# Design review: an antibody Fv against a bacterial multi-ubiquitin domain-containing protein

The binder covers a patch of strands and adjoining loops on its target, a bacterial multi-ubiquitin domain-containing protein. This surface is mostly polar, with asparagines, aspartates and exposed backbone alongside a nonpolar isoleucine and valine.

Target sequence: MTSRDADKGFDIIVNGTNHSVPNDEVSFDQVVDIAYPSGGRGPLITYTVDFYNGAGRPPEGKLTKDQKAKIKDGTVFNVTRTDRS

Starting Fv: VH: DVQLQESGPSLVKPSQTLSLTCSVTGDSVSKTHWSWIRKFPGNRLEYMGFVFNDGSADYNPSLKSRISITRDTSKNQYYLDLNSVTTEDTATYYCANGLLRYWGQGTLVTVSA VL: DIVLTQSPATLSVTPGNSVSLSCRASQSISNSLHWYQQKSHESPRLLIKYASTRMSGIPSRFSGSGSGTDFTLSINSVETEDFGMYFCQQSYTKLQTFGGGTKLEIK

Computed backbone of the complex, before any changes:
């Protein structure tokens, strides 16, 4: 396996842990899967995604379903899961 | 363009509180995560903890009863307070960003009577 | 906590020869393993992120490999400027941890 240059990816923080993603934007579902890799979807499960230090405008806010956030190195996502089981 | 600079005393007596400041330029302490790391004699590195973009913090469990990491967004600084120090806390202290890509130069703090 | 075990503790090499430094994690950390160089009286410098991605400005003689628990930093044709300490660091968990280091010294 050969090392490659750092310019080929974006380093983000999700729920306090560092992750690398290949593109300059991430979707709601992508971030949820990073935060809760064993988690599921369903009518009893709600995910809330907040982001900060984004590359887009506005640079912070809520990420809703079917939206993407523009990212840069150091963009932060806070993902909360709520279960009604 | 992100630069970090540690400041504070180089000598602290046992049982006192070690207090350090990290001054940040080229980025905002309110936008992302910021860390403290220390290096002991003998070259062992220890991640001490970080302050979140919202001002809350998370700490190495081995230090949790003694450590506080806080920030002042108006001065663009964040801080380390380590209570009840002993000679085992003698180390070079570094501030760094949350990705550990940008580091300060480090400051040696000696704990000695 | 995730323990990173680096070996050897000291590696003596003649400039021009090649070396490999090992880092082993106590559990799988996927590719969330990073390599730093630290010379005397300097702060750590990130060489390789995410096991194999070389940082901009790092000479191509440095390369990283591995995944899961076993990781390697390779230095082809060591130069005199390469001597110093090398640390691995994991970012898989919030409590980030460092290996104990490998000292690379002139033989």
């Amino acid at each position: 396996m050969t090392s490659r240059d750092a310019d080929k990816g974006f380093d983000i923080i999700v729920n306090g842990t560092n992750h690398s993603v290949p593109n300059d934007e991430v979707s709601f579902d992508q971030v949820v899967d990073i935060a809760y890799p064993s988690g599921g979807r369903g009518p009893l499960i709600t995910y809330t995604v907040d982001f900060y230090n984004g590359a887009g405008r506005p640079p912070e806010g809520k990420l809703t379903k079917d939206q993407k956030a523009k990212i840069k190195d150091g963009t932060v996502f806070n993902v909360t899961r709520t279960d009604r089981s | 363009d992100v630069q970090l600079q540690e400041s504070g005393p180089s000598l602290v007596k046992p049982s006192q509180t070690l207090s350090l400041t990290c001054s940040v330029t080229g980025d905002s302490v309110s936008k992302t995560h910021w860390s403290w790391i220390r290096k002991f004699p003998g070259n062992r590195l220890e991640y001490m903890g970080f302050v979140f973009n919202d001002g809350s913090a998370d700490y190495n469990p081995s230090l949790k009863s003694r450590i506080s990491i806080t920030r002042d967004t108006s001065k663009n600084q964040y801080y380390l307070d380590l209570n009840s120090v002993t000679t085992e806390d003698t180390a070079t202290y570094y501030c760094a960003n949350g990705l550990l890509r940008y580091w300060g130069q480090g400051t040696l703090v000696t704990v000695s009577a | 906590d995730i323990v990173l075990t680096q070996s050897p503790a000291t590696l003596s090499v003649t400039p021009g020869n090649s070396v490999s430094l090992s880092c082993r994690a106590s559990q799988s950390i996927s590719n969330s393993l990073h390599w730093y160089q630290q010379k005397s009286h300097e702060s750590p410098r990130l060489l390789i992120k995410y096991a194999s991605t070389r940082m901009s400005g790092i000479p191509s003689r440095f390369s990283g490999s591995g995944s899961g628990t076993d990781f390697t930093l390779s230095i082809n044709s060591v130069e005199t400027e390469d001597f110093g300490m090398y640390f691995c660091q994991q970012s898989y968990t919030k409590l980030q941890t460092f290996g104990g280091g490998t000292k690379l010294e002139i033989k």

HC and LC mark residues of the binder's heavy and light chains, numbered sequentially along each chain rather than by an antibody scheme. All structures and binding changes come from a computational assessment of predicted interfaces, and none is measured. Each variant is built on the current lead, the best design so far, which at first is the starting Fv.

## 1. LC K94R

LC Lys94, in CDR-L3, rests against target Gly16. Applied to this binder, K94R yields a variant predicted to bind about as well as the current lead, so it is not carried forward.

The arginine hydrogen-bonds to the backbone of target Asn15 and lies against Thr17, while HC Leu99 picks up target Ile13. The new contacts may simply be an even trade for the old one.

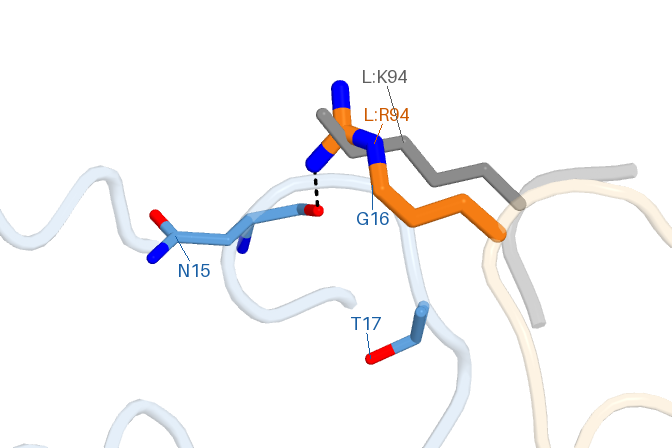
LC K94R beside target Asn15, Gly16 and Thr17, with the old side chain in gray, the new one in orange and target residues in blue. In every panel, a dashed line is a polar contact in that particular model; some don't hold up in repeat predictions, and the text doesn't count them.

## 2. LC K49N

LC Lys49 is a framework residue that sits against target Asp11 and forms a salt bridge with it. Modeling suggests that K49N greatly loosens binding relative to the current lead, and the lysine stays.

The variant cannot be placed reliably on the target. Asparagine is shorter and neutral, so it probably leaves the aspartate without an important charged partner.

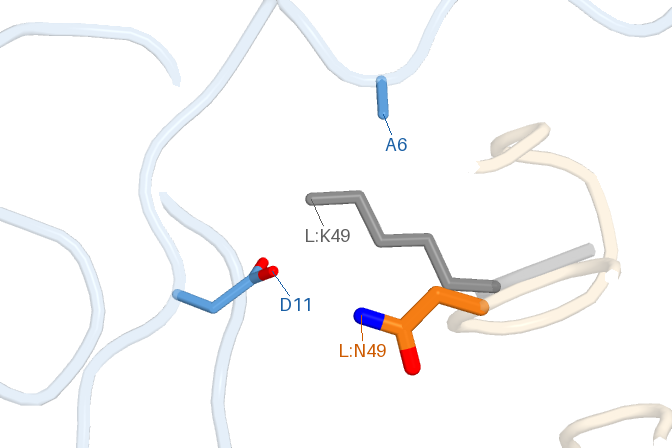
LC K49N laid onto the earlier design's pose, with target Ala6 and Asp11.

## 3. LC Y50M

In CDR-L2, LC Tyr50 lies across target His19 and Ser20 and hydrogen-bonds to the His19 backbone. Introducing Y50M is expected to lower binding sharply, so the lead keeps its tyrosine.

No dependable bound structure emerges. Methionine has neither the flat ring nor the hydroxyl, and either loss could account for the drop.

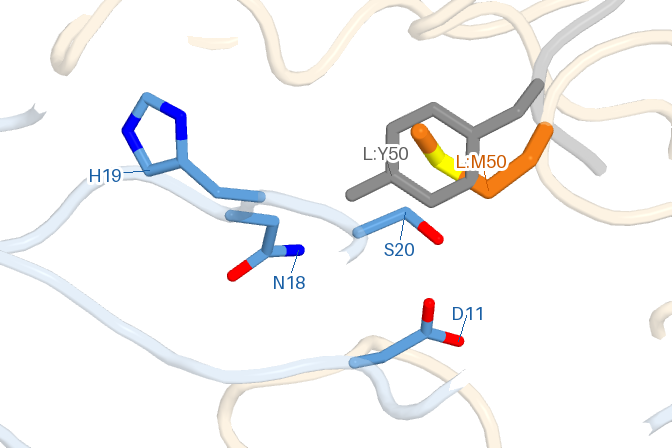
LC Y50M with target Asp11, Asn18, His19 and Ser20.

## 4. HC H33R

HC His33, in CDR-H1, covers target Ile13 and Val76. H33R yields a far looser predicted binder and is dropped.

The model is unsure how this variant binds. A long, charged side chain is likely a poor match for these nonpolar residues, where it would have to shed water and find extra room.

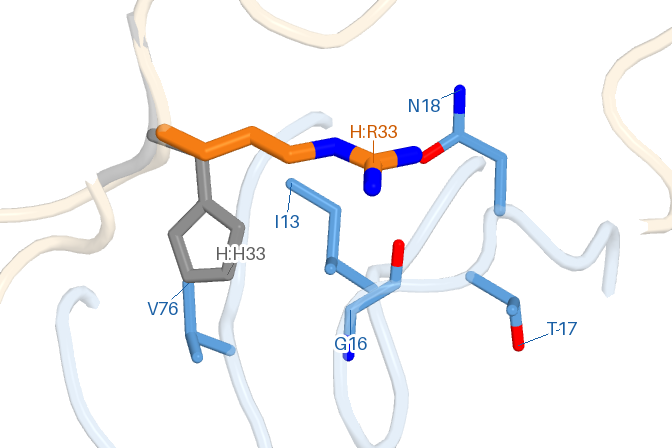
HC H33R superimposed on the earlier design's pose, with target Ile13, Gly16, Thr17, Asn18 and Val76.

## 5. LC T53V

LC Thr53, in CDR-L2, has no consistent contact with the target. The modeled complex suggests that T53V does not appreciably change binding, and the current lead stands.

The valine only grazes target Asp7. Exchanging a hydroxyl for a methyl preserves size and branching, which may be why so little changes.

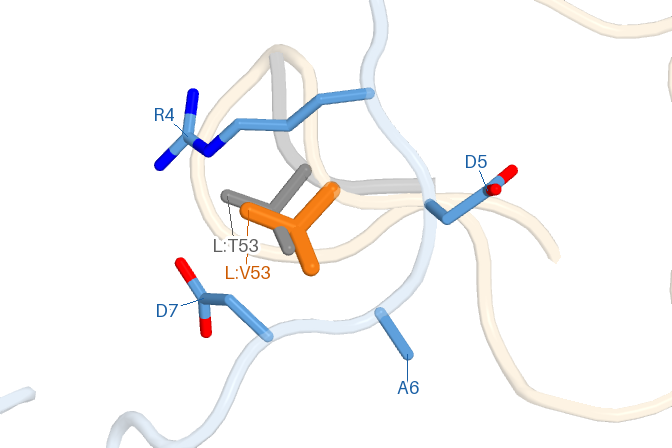
LC T53V with target Arg4, Asp5, Ala6 and Asp7.

## 6. HC F50M

HC Phe50, in CDR-H2, makes only glancing contact with target Gly16. Introducing F50M is predicted to lower binding greatly, and the phenylalanine is retained.

The variant has no trustworthy pose, and so slight an original contact does not explain the loss. The ring may instead support neighboring loops or the pairing of HC with LC.

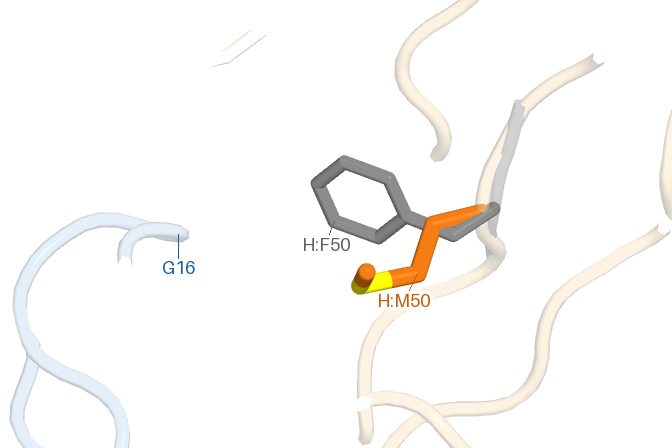
HC F50M laid onto the earlier design's pose, with target Gly16.

## 7. HC R101L

HC Arg101, in CDR-H3, forms a salt bridge with target Asp73. R101L yields a binder computed to be much looser than the current lead, so it is set aside.

Its position on the target is uncertain. Leucine cannot pair with a carboxylate, and the likely cost is the salt bridge, much as with LC K49N.

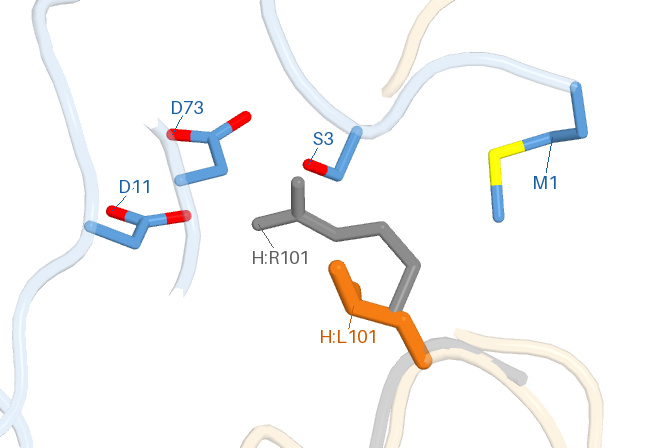
HC R101L with target Met1, Ser3, Asp11 and Asp73.

## 8. LC S56M

LC Ser56, in CDR-L2, makes no lasting contact with the target. Modeling suggests that S56M leaves binding essentially unchanged, and the serine stays.

Methionine finds no steady partner either, so its extra nonpolar surface apparently goes unused. HC Leu99 again gains contact with target Ile13, without evident benefit.

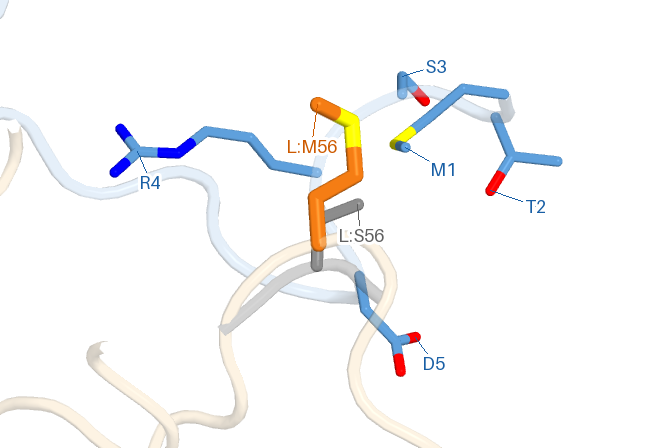
LC S56M with target Met1 through Asp5.

## 9. HC K31Q

HC Lys31, in CDR-H1, leans on target Asn53. Introducing K31Q is predicted to raise binding, and this variant becomes the current lead.

Glutamine keeps that packing and adds hydrogen bonds to the target's Asn53 backbone and to Glu60. Its amide can both donate and accept hydrogen bonds, which plausibly suits this polar spot. HC Leu99 also meets target Ile13, but the same contact accompanies no gain in variants 1 and 8.

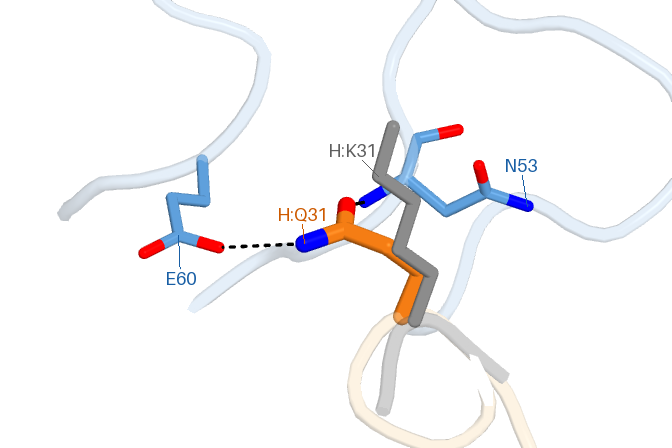
HC K31Q with target Asn53 and Glu60.

## 10. LC S91N

LC Ser91, in CDR-L3, brushes target Thr17 and Asn18. Applied to the current lead, S91N yields a far looser binder in the model and is discarded.

No reliable pose is available to show why. Both side chains are polar, so the likelier problem is that the larger amide crowds a space that serine fits.

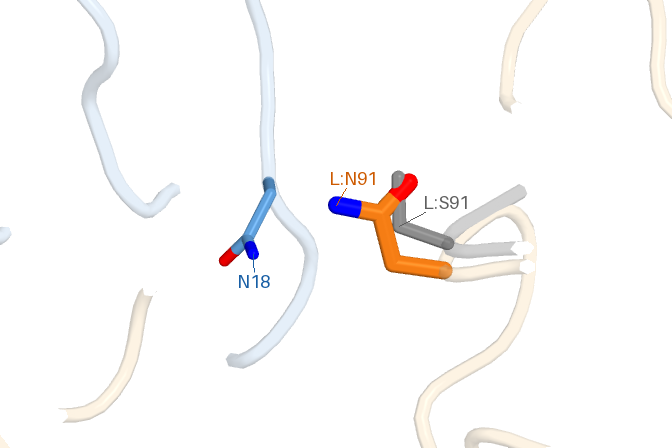
LC S91N with target Asn18.

## 11. LC N31G and LC Y92L

LC Asn31, in CDR-L1, has no stable target contact, and LC Tyr92, in CDR-L3, just reaches target Thr17. The modeled complex suggests that N31G and Y92L together make little difference to binding. Neither is kept.

Glycine likewise has no steady partner, and leucine still skims target Thr17, so both positions appear peripheral. HC Phe50 loses its packing against target Gly16 at no apparent net cost.

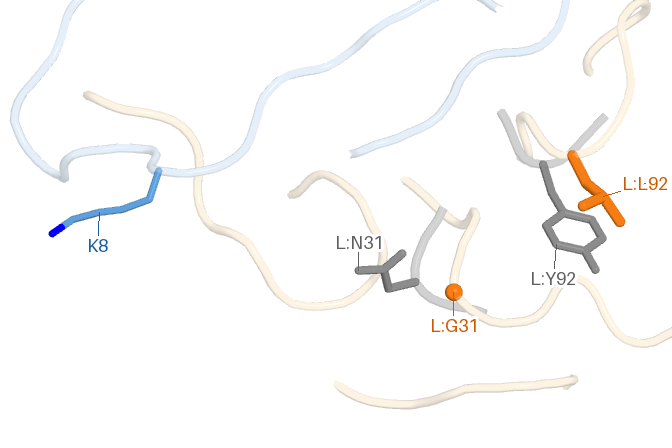
LC Y92L and LC N31G with target Lys8.

## 12. HC F50L and LC S52D

In the current lead, HC Phe50 rests on target Gly16, while LC Ser52, in CDR-L2, lightly contacts target Thr2 and Arg4. Introducing F50L with S52D is expected to lower binding severely, and both are dropped.

The model settles on no convincing complex. The result with HC F50M makes loss of the ring a reasonable suspect, but the added negative charge is never tested alone and may also contribute.

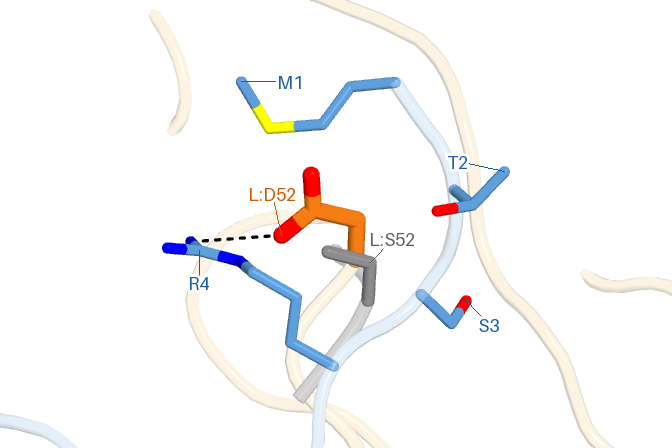
LC S52D with target Met1, Thr2, Ser3 and Arg4.

## 13. HC H33I and LC Y50L

At this stage HC His33 sits against target Ile13, and LC Tyr50 against target Ser20. Together, H33I and Y50L yield a much looser predicted binder, so the current lead is unchanged.

The bound arrangement is too uncertain to read. Both mutations exchange a flat ring bearing polar atoms for a branched hydrocarbon, which suggests that hydrophobicity alone is not enough. Their individual effects cannot be separated.

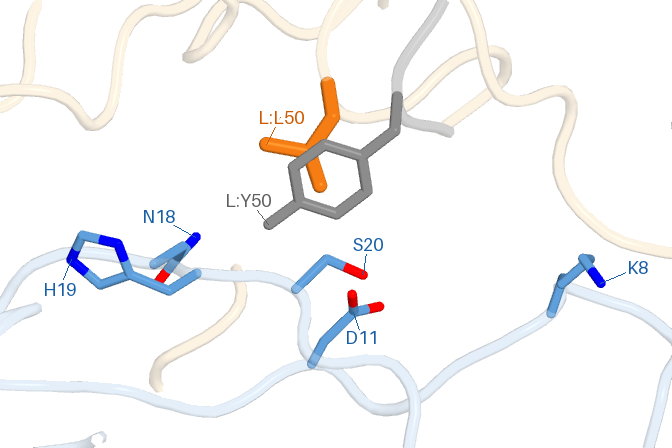
LC Y50L with target Lys8, Asp11, Asn18, His19 and Ser20.

## 14. HC F52R

HC Phe52, in CDR-H2, lies against target Gly16. The modeled complex suggests that F52R tightens binding, and it joins HC K31Q in the current lead.

The arginine holds no steady target contact, and HC Phe50 also loses its packing against target Gly16, so the contacts do not explain the gain. Better solvation or longer-range attraction to acidic target residues is possible, though speculative.

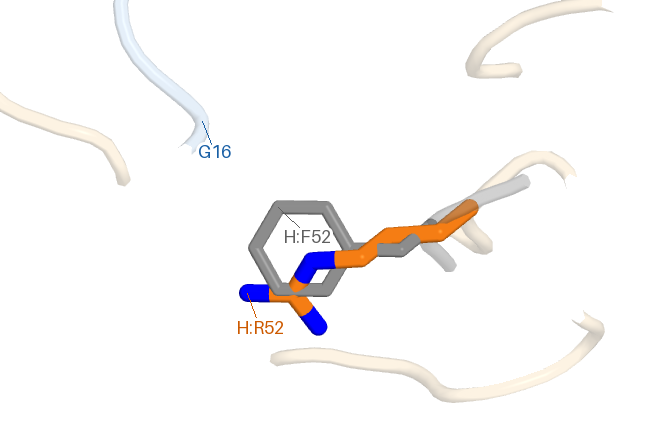
HC F52R with target Gly16.

## 15. LC R54W and LC T93V

LC Arg54, in CDR-L2, forms a salt bridge with target Asp5 in the starting Fv but only grazes target Ser3 and Ala6 in the current lead. LC Thr93, in CDR-L3, brushes target Thr17. Introducing R54W with T93V is predicted to raise binding, and both are carried forward.

Tryptophan lies along target Thr2, Ser3 and Arg4, while valine keeps the faint contact with target Thr17. The broad indole may give the target's N-terminal segment a surface to settle on, but no variant isolates either mutation, so the gain belongs to the pair.

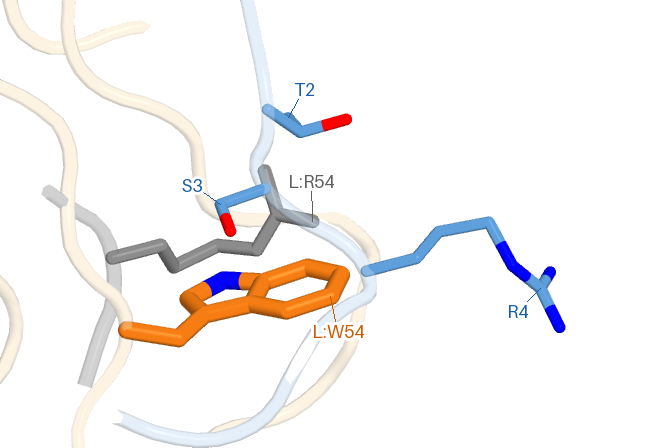
LC R54W with target Thr2, Ser3 and Arg4.

## The final design

The best design is variant 15, which carries HC K31Q, HC F52R, LC R54W and LC T93V. It is predicted to bind far better than the starting Fv, and its interface is modeled with confidence.

Final Fv: VH: DVQLQESGPSLVKPSQTLSLTCSVTGDSVSQTHWSWIRKFPGNRLEYMGFVRNDGSADYNPSLKSRISITRDTSKNQYYLDLNSVTTEDTATYYCANGLLRYWGQGTLVTVSA VL: DIVLTQSPATLSVTPGNSVSLSCRASQSISNSLHWYQQKSHESPRLLIKYASTWMSGIPSRFSGSGSGTDFTLSINSVETEDFGMYFCQQSYVKLQTFGGGTKLEIK

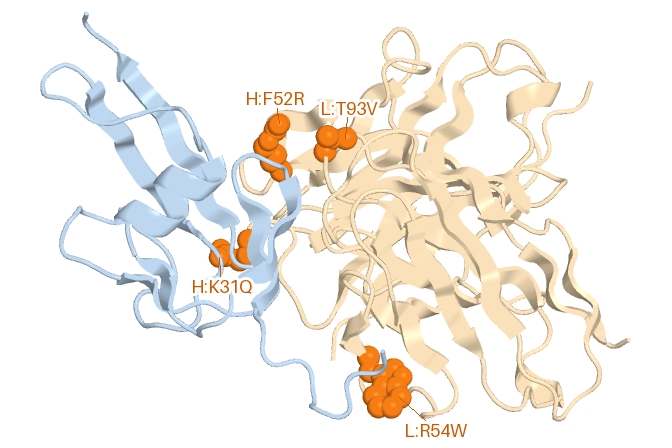
The whole final complex, with the target in pale blue, the binder in pale orange and the side chains that differ from the start as orange spheres.

## What this target wants from a binder

The predictions favor positive side chains facing the target's aspartates. In the final model, LC Lys49 pairs with target Asp7 and Asp11, and HC Arg101 with target Asp11 and Asp73. They also favor rings at LC Tyr50, over target His19 and Ser20, and at HC His33, over target Ile13 and Val76. HC Phe50 and the small LC Ser91 appear to matter more than their light contacts suggest.

Other contacts are present in both the starting and final models but are untested by mutation. HC Thr32 hydrogen-bonds to the backbone of target Gly74, and the HC Gly98 backbone to target Asn18. HC Asn53 rests on target Tyr52, and HC Leu99 sits among target Asp11, Asn18 and Asp73.

The predicted gains lie around this core. Glutamine is favored at HC position 31, although the final model retains only its packing against target Asn53 and not its hydrogen bonds. Arginine is favored at HC position 52 for unclear reasons, and tryptophan at LC position 54 is favored in combination with valine at LC position 93.

The predictions argue against neutralizing LC Lys49 or HC Arg101, placing arginine over the nonpolar patch, exchanging the core rings for aliphatic side chains, or enlarging LC Ser91 to asparagine.